The target is a phage protein from Ounavirinae, possibly just one domain of it.

Target sequence: MKDLIEKHERPIYLLYKPRKTLYYVSSTGIMIKQNDDLWVTGASYISTADGKVYARPYEMFNKENWEVLDRKQALEMIKKGEITL

Starting nanobody, numbered sequentially along the chain: QVQLVESGGGPVEAGGSLRLSCAASGRVGNTTLLAWFRQAPGKEREFLSVLVQIFQEISIADSVKGRFTMSRDPAKITVYLQMNGLKPEDTAVYYCAALNIANVDNADKPSAVDDWGQGTQVTVSS

Structure prediction before any mutation:
């Protein structure tokens, strides 16, 4: 998932498939403190439903539950009623 | 399905500024687009700007870019049109409009609008 997110042209969207929730990726390559002495890279993202801001390590984005979308793909899913609003 | 109420119009001298407001209510959601249009006497309705909420995108017509800006109140279903450097040719009735994201590619066309406000008059004196 790291390469899919980091190398994707902006705007970058994330689909969480279990809930069909859509997120806008606000920042990539952010430093996230895991434990007192450990830092990992990840992304920050914003819910399109309620505007809440999230962040997680790249390793916590699995391909079973998460998909990277461009704007056109996100729009098509919205038009088809496939996104939880 | 969406009710729209414009306010803030009135007379203004050339070079002046006005801020228009549009309060939206009814079936307004993240897939609702909110837009500004205007209609000068004897002319067709002209697109000015649109907010695509779900993508957090604002587009502004080239004819007013640099003078007009669109914004929203993050706490309410209210959008604004800030108009600076007003000219007599900006004299028009200004309309708030609502449309569905399915028509986003045609948001600059009056025919794509689902709901109109009643409009607010802006009159720019020379």
């Amino acid at each position: 998932m790291k390469d899919l997110i980091e190398k994707h042209e902006r705007p970058i969207y994330l689909l969480y498939k279990p809930r069909k929730t859509l997120y806008y990726v606000s920042s990539t390559g952010i430093m996230i403190k895991q434990n007192d002495d450990l830092w990992v890279t990840g992304a920050s993202y914003i819910s399109t439903a309620d505007g809440k801001v999230y962040a997680r390590p790249y390793e916590m984005f699995n391909k079973e539950n998460w998909e990277v979308l461009d704007r056109k793909q996100a729009l098509e899913m919205i038009k088809k009623g496939e996104i939880t609003l | 399905q969406v009710q729209l109420v414009e306010s803030g119009g009135g007379p203004v001298e050339a070079g002046g500024s006005l801020r228009l407001s549009c309060a939206a209510s009814g079936r307004v959601g993240n897939t609702t687009l909110l837009a500004w249009f205007r209609q000068a006497p004897g002319k067709e309705r002209e697109f000015l700007s649109v907010l695509v909420q779900i993508f957090q995108e604002i587009s502004i017509a080239d004819s007013v870019k640099g003078r007009f800006t669109m914004s929203r109140d993050p706490a309410k279903i209210t959008v604004y049109l800030q108009m600076n450097g007003l000219k007599p040719e900006d004299t028009a009735v200004y309309y708030c409009a609502a449309l569905n994201i399915a028509n986003v590619d045609n948001a600059d066309k009056p025919s794509a609008v689902d709901d109109w406000g009643q409009g607010t008059q802006v009159t720019v004196s020379s």

All structures and binding effects here are model predictions, so experiments might tell a different story.

The first mutant combined F55Y and E57D in the nanobody's CDR2, and it ranked far lower than the starting design. F55 had rested against target Y13, R71, A74, L75 and I78, while E57 had formed a salt bridge with target R71. The mutant could not be placed reliably on the target. Tyrosine adds a hydroxyl to a largely nonpolar site and aspartate shortens the reach to the arginine, so either could have been responsible. The starting sequence remained the working design.

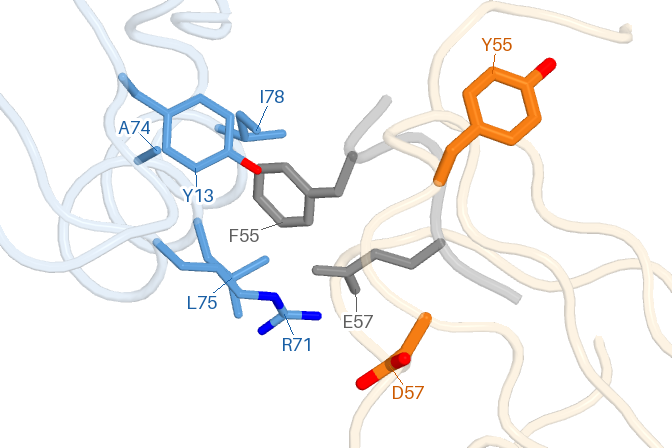
F55Y and E57D overlaid on the starting pose beside target Y13, R71, A74, L75 and I78, with old side chains gray, new ones orange and target residues blue. Throughout, dashed lines are the polar contacts of just the one model drawn; some don't hold up in repeat predictions, and the text doesn't count them.

With I54V in CDR2 and N106Y in CDR3, predicted affinity was lower. I54 had leaned on target T48 and I78, whereas the smaller valine met I78 and L85. Position 106 had no lasting contact in either form. In CDR1, N30 gave up its hydrogen bonds to the backbone of target T48 and A49 and replaced T31 against target L85. Losing those bonds may have been the cost, though it could not be traced to one edit.

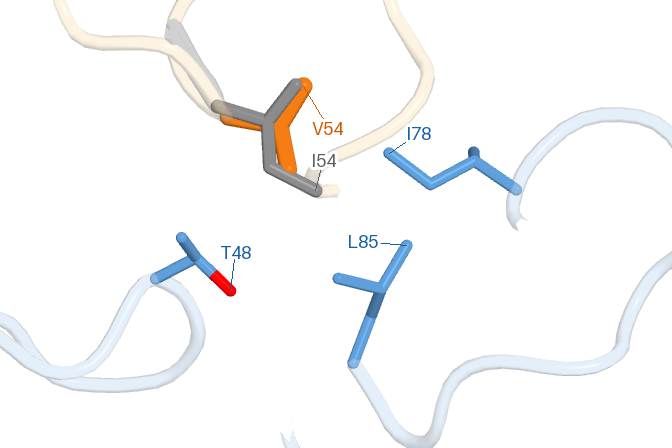
I54V with target T48, I78 and L85.

T31Y in CDR1, paired with I54T, also ranked lower. The large tyrosine reached target I78 as well as L85, and the nanobody's Q56 picked up target Y24. Threonine at 54, however, held only target T48 and let go of I78. A more polar residue may have suited that hydrophobic edge less well, and the added contacts did not translate into a gain.

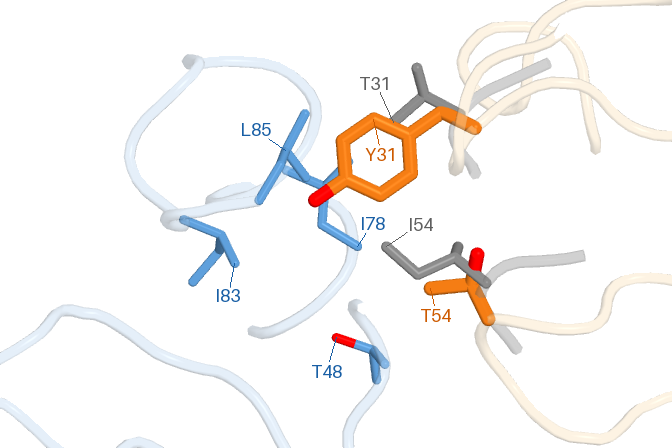
T31Y and I54T near target T48, I78, I83 and L85.

Predicted affinity was much lower for N30D with the CDR3 edit A102G. N30 had been hydrogen bonded to the backbone of target T48 and A49, and A102 had only grazed target K79. No dependable binding mode emerged. Aspartate cannot donate hydrogen bonds as asparagine does, and glycine may have loosened CDR3, so both were plausible culprits.

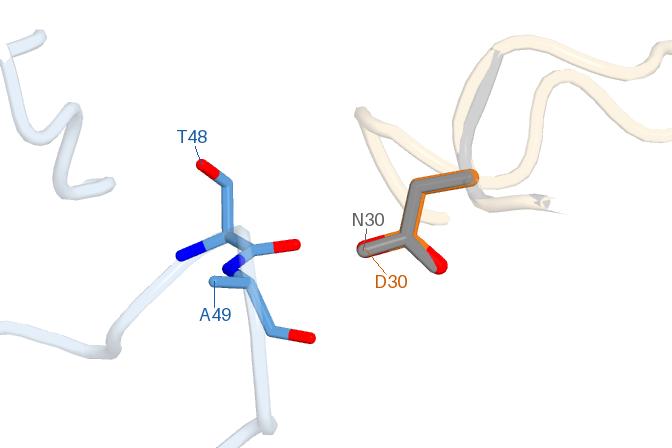
N30D superimposed on the starting pose at target T48 and A49.

F55H, on its own, ranked far below the working design. The phenylalanine had been seated between target Y13 and the helix carrying R71, A74, L75 and I78, and with histidine the model found no convincing arrangement. Histidine is still flat and aromatic, but it is smaller and more polar. This suggested that the site needed a well-fitting hydrophobic ring.

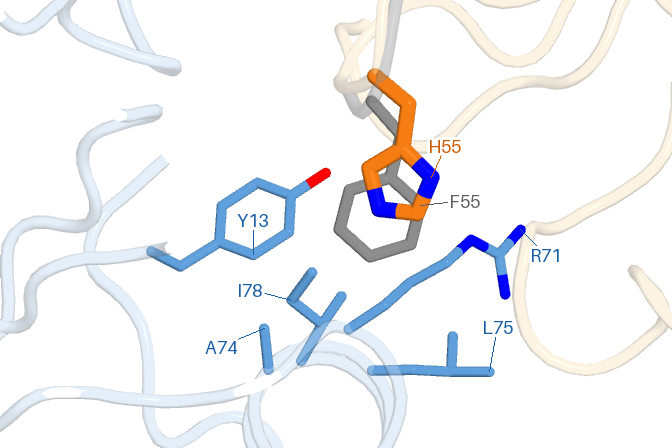
F55H laid over the starting pose among target Y13, R71, A74, L75 and I78.

The single CDR3 edit I101L gave a lower predicted affinity. I101 had lain against L75 and I78 on the target helix, while the leucine version had an uncertain pose. The two residues are equally large and similarly greasy, which pointed to shape. Isoleucine branches closer to the backbone, and that may have helped it fit the helix or steady the loop.

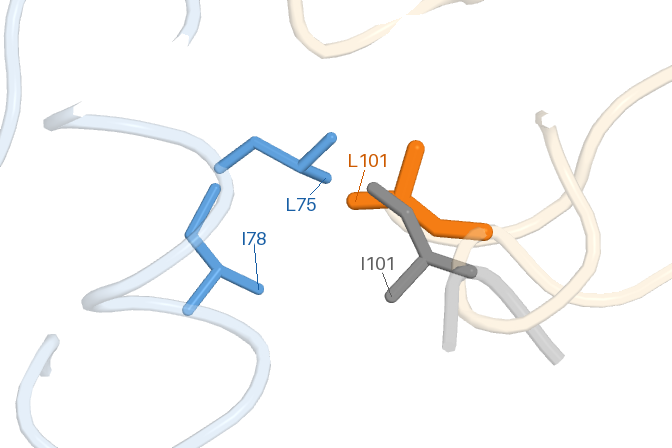
I101L next to target L75 and I78.

A mutant carrying N30G and F55V ranked much lower. Glycine removed the side chain from a position that had bonded to target T48 and A49, and valine left only a short branch where the ring had lain across the target helix. The complex was no longer predicted with confidence. Given the F55H result, losing the ring could have been enough.

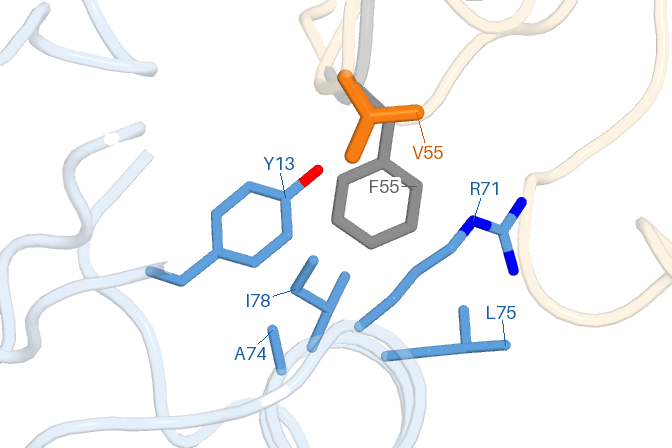
F55V mapped onto the starting pose with target Y13, R71, A74, L75 and I78.

For N30F together with V104T in CDR3, predicted affinity was again far lower. Phenylalanine put a bulky, nonpolar group where N30 had met the backbone of target T48 and A49. Threonine kept the shape of V104 but brought a hydroxyl to its hydrophobic contact with target L75. Either mismatch might explain why no clear pose formed.

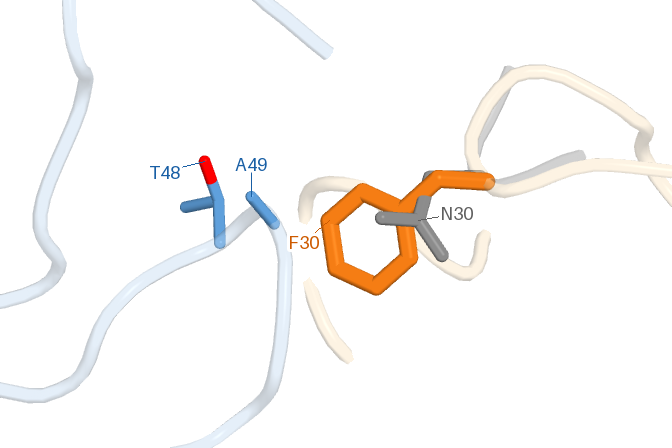
N30F placed on the starting pose by target T48 and A49.

T31D with I54V ranked higher, and this mutant became the working design. D31 touched target L85 as threonine had, and V54 kept both of isoleucine's target partners, T48 and I78. The unchanged contacts offered no explanation for the gain. I54V had ranked lower alongside N106Y, so the accompanying edit evidently mattered, but neither T31D nor I54V was tested alone.

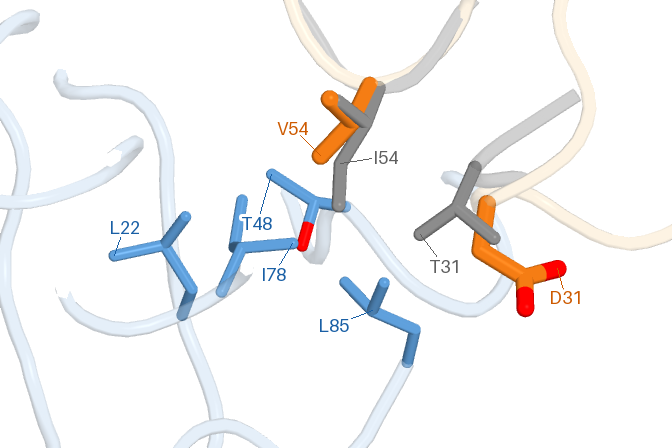
I54V and T31D with target L22, T48, I78 and L85.

Adding Q53K in CDR2 gave a higher predicted affinity, and the edit was carried forward. Neither glutamine nor lysine held a consistent target contact here, but the residues around them shifted. V54 traded target I78 for L85, Q56 gained target Y24, D31 slipped off target L85, and N30 lost its bond to the backbone of target T48. The benefit may have been indirect, through the seating of CDR2 or through the added positive charge.

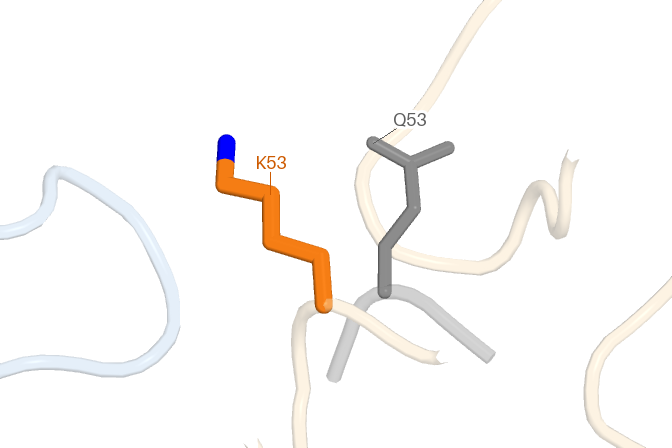
Q53K, with no target residue near enough to be drawn.

V54Y and E57Y together ranked far lower than this new working design. V54 had fitted against target T48 and L85, and E57 had paired with target R71. With two tyrosines, the nanobody had no well-defined position on the target. The ring at 54 may have crowded a spot suited to a compact residue, while the one at 57 removed the charge needed for the salt bridge.

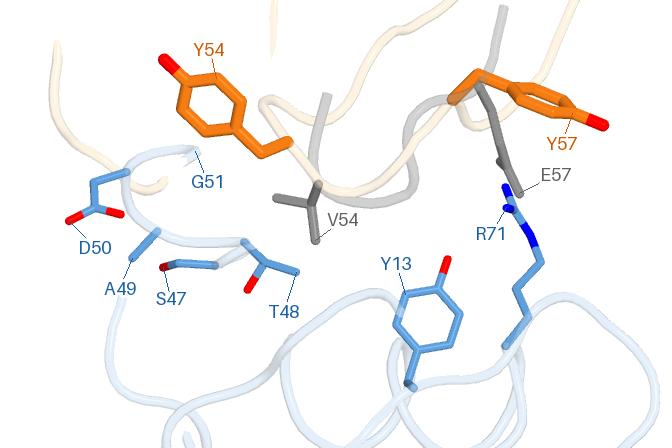
V54Y and E57Y near target Y13, the S47 to G51 stretch and R71.

F55W alone left predicted affinity much lower. In the working design, F55 retained its hydrophobic contacts and also hydrogen bonded to target Y13 through its own backbone. Tryptophan yielded no trustworthy pose, probably because its double ring was too large for the space. Taken with F55H, this suggested that the site was selective for size as well as chemistry.

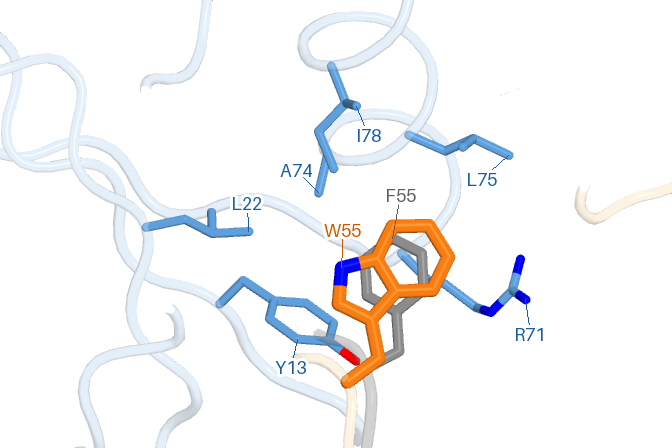
F55W overlaid on the working design's pose with target Y13, L22, R71, A74, L75 and I78.

The pair of L34F in CDR1 and Q56H in CDR2 ranked higher, and both edits joined the working design. Histidine kept glutamine's contact with target Y24, perhaps offering a flatter face to that aromatic ring. Position 34 stayed away from the target, so any effect there presumably came through loop support. In CDR3, D105 gained a salt bridge with target R71, giving the arginine another acidic partner besides E57. That may have contributed, but the two edits could not be separated.

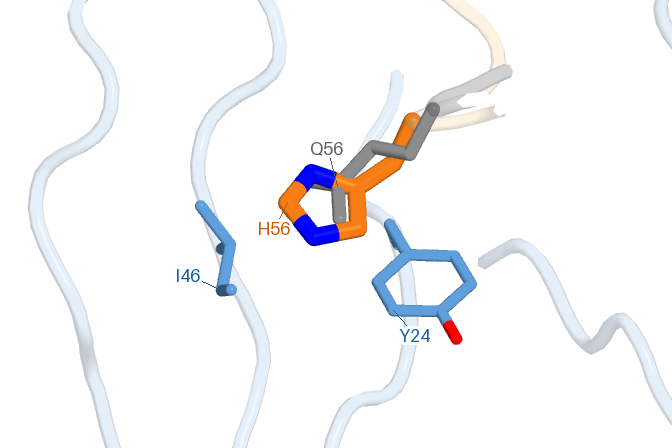
Q56H beside target Y24 and I46.

Predicted affinity was far lower with F55I and D105K. Isoleucine preserved hydrophobicity at 55 but lacked the flat ring that had spanned target Y13 and the helix. Lysine reversed the charge that had just paired with target R71, turning a likely attraction into a likely repulsion. The pose became unreliable, and either edit could have done that.

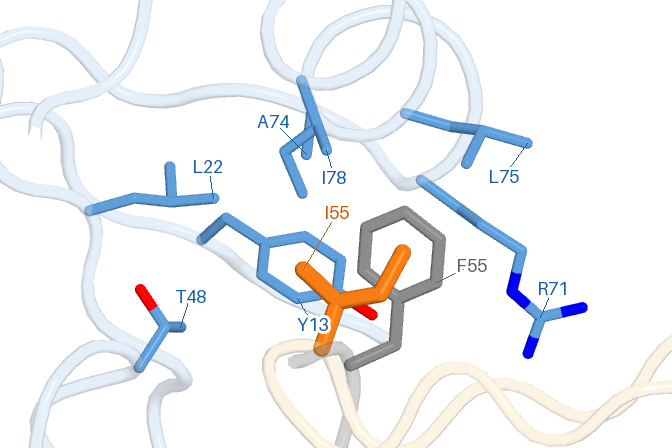
F55I among target Y13, L22, T48, R71, A74, L75 and I78.

K53V combined with F55V ranked much lower too. By this stage, K53 in the working design was hydrogen bonded to the backbone of target A49. Valine has no polar side chain to offer there, and at 55 it probably underfilled the hydrophobic site. As with the earlier mutant containing F55V, the model did not settle on a complex.

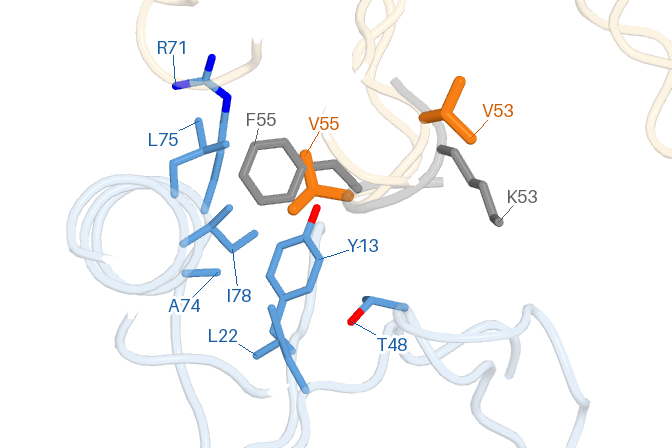
F55V and K53V with target Y13, L22, T48, R71, A74, L75 and I78.

H56I and A102W produced a far lower predicted affinity. H56 had rested on target Y24, and A102 had merely brushed target K79. The mutant's placement was too uncertain to read contacts from. A branched side chain may have fitted Y24 poorly, or tryptophan may have been too bulky so close to the target helix.

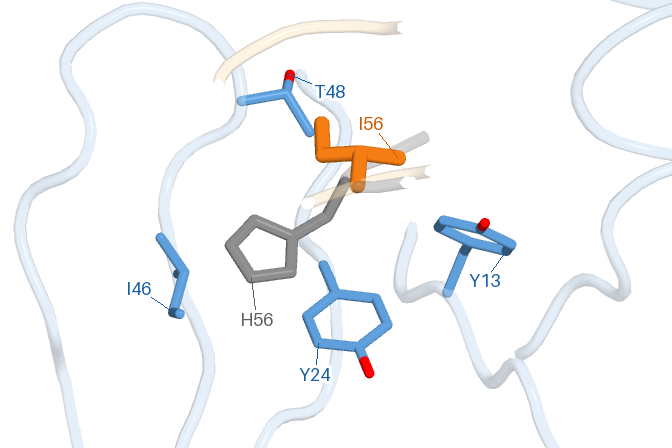
H56I superimposed on the working design's pose near target Y13, Y24, I46 and T48.

D31A with F55H ranked far lower, leaving the working design unchanged. D31 had made only marginal contact with target L85, whereas F55 was central to the interface. Once more there was no credible pose. Histidine at 55 had already been damaging alone, which made it the likelier cause.

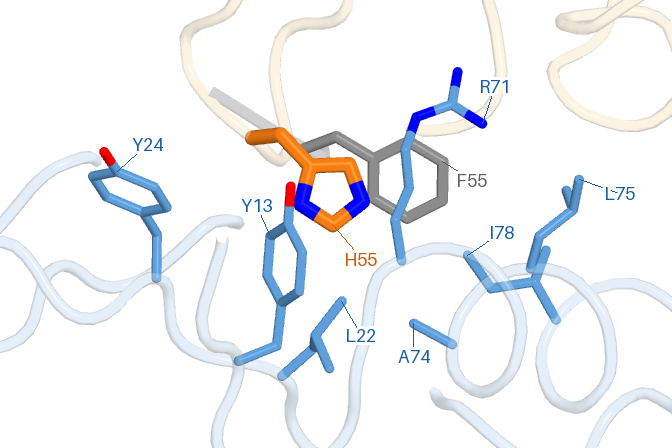
F55H laid over the working design's pose with target Y13, L22, Y24, R71, A74, L75 and I78.

The best design overall carried T31D, L34F, Q53K, I54V and Q56H. It ranked far higher than the start, although its interface was predicted with only moderate confidence.

Final sequence: QVQLVESGGGPVEAGGSLRLSCAASGRVGNDTLFAWFRQAPGKEREFLSVLVKVFHEISIADSVKGRFTMSRDPAKITVYLQMNGLKPEDTAVYYCAALNIANVDNADKPSAVDDWGQGTQVTVSS

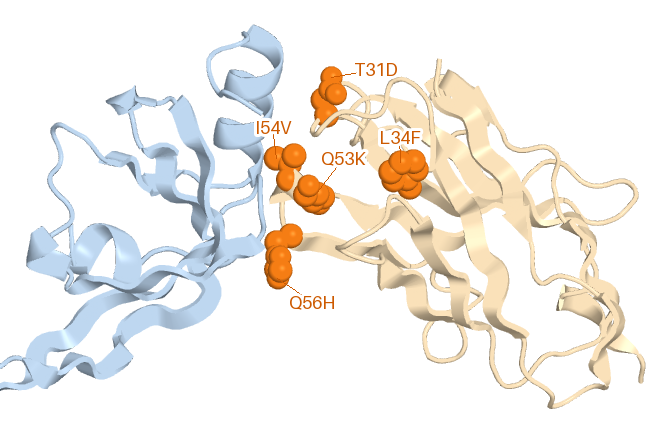
The whole final complex, with the target pale blue, the nanobody pale orange and the side chains that differ from the start as orange spheres.

Above all, the predictions favored phenylalanine at nanobody position 55, set against target Y13, R71, A74, L75 and I78. Histidine and tryptophan each ranked far lower alone, as did every combination with tyrosine, valine or isoleucine there. Branched hydrophobic residues covered the rest of that helix, with I101 on target I78 and V104 on target L75, and even leucine at 101 was disfavored. The acidic E57 and D105 both paired with target R71. Mutants that shortened, removed or reversed one of those charges ranked far lower, though each also carried another edit.

Around that core, the predictions favored lysine at 53 near the backbone of target A49, a compact hydrophobic residue at 54 and asparagine at 30 against target L85, and histidine at 56 on target Y24. D31 and F34 came along in improved pairs without a clear role of their own. The changes these predictions argue against most are replacing F55 and reshaping I101, followed, on weaker evidence, by disturbing the acids at target R71, replacing N30, making 54 or 104 polar, and adding bulk at 54 or 102.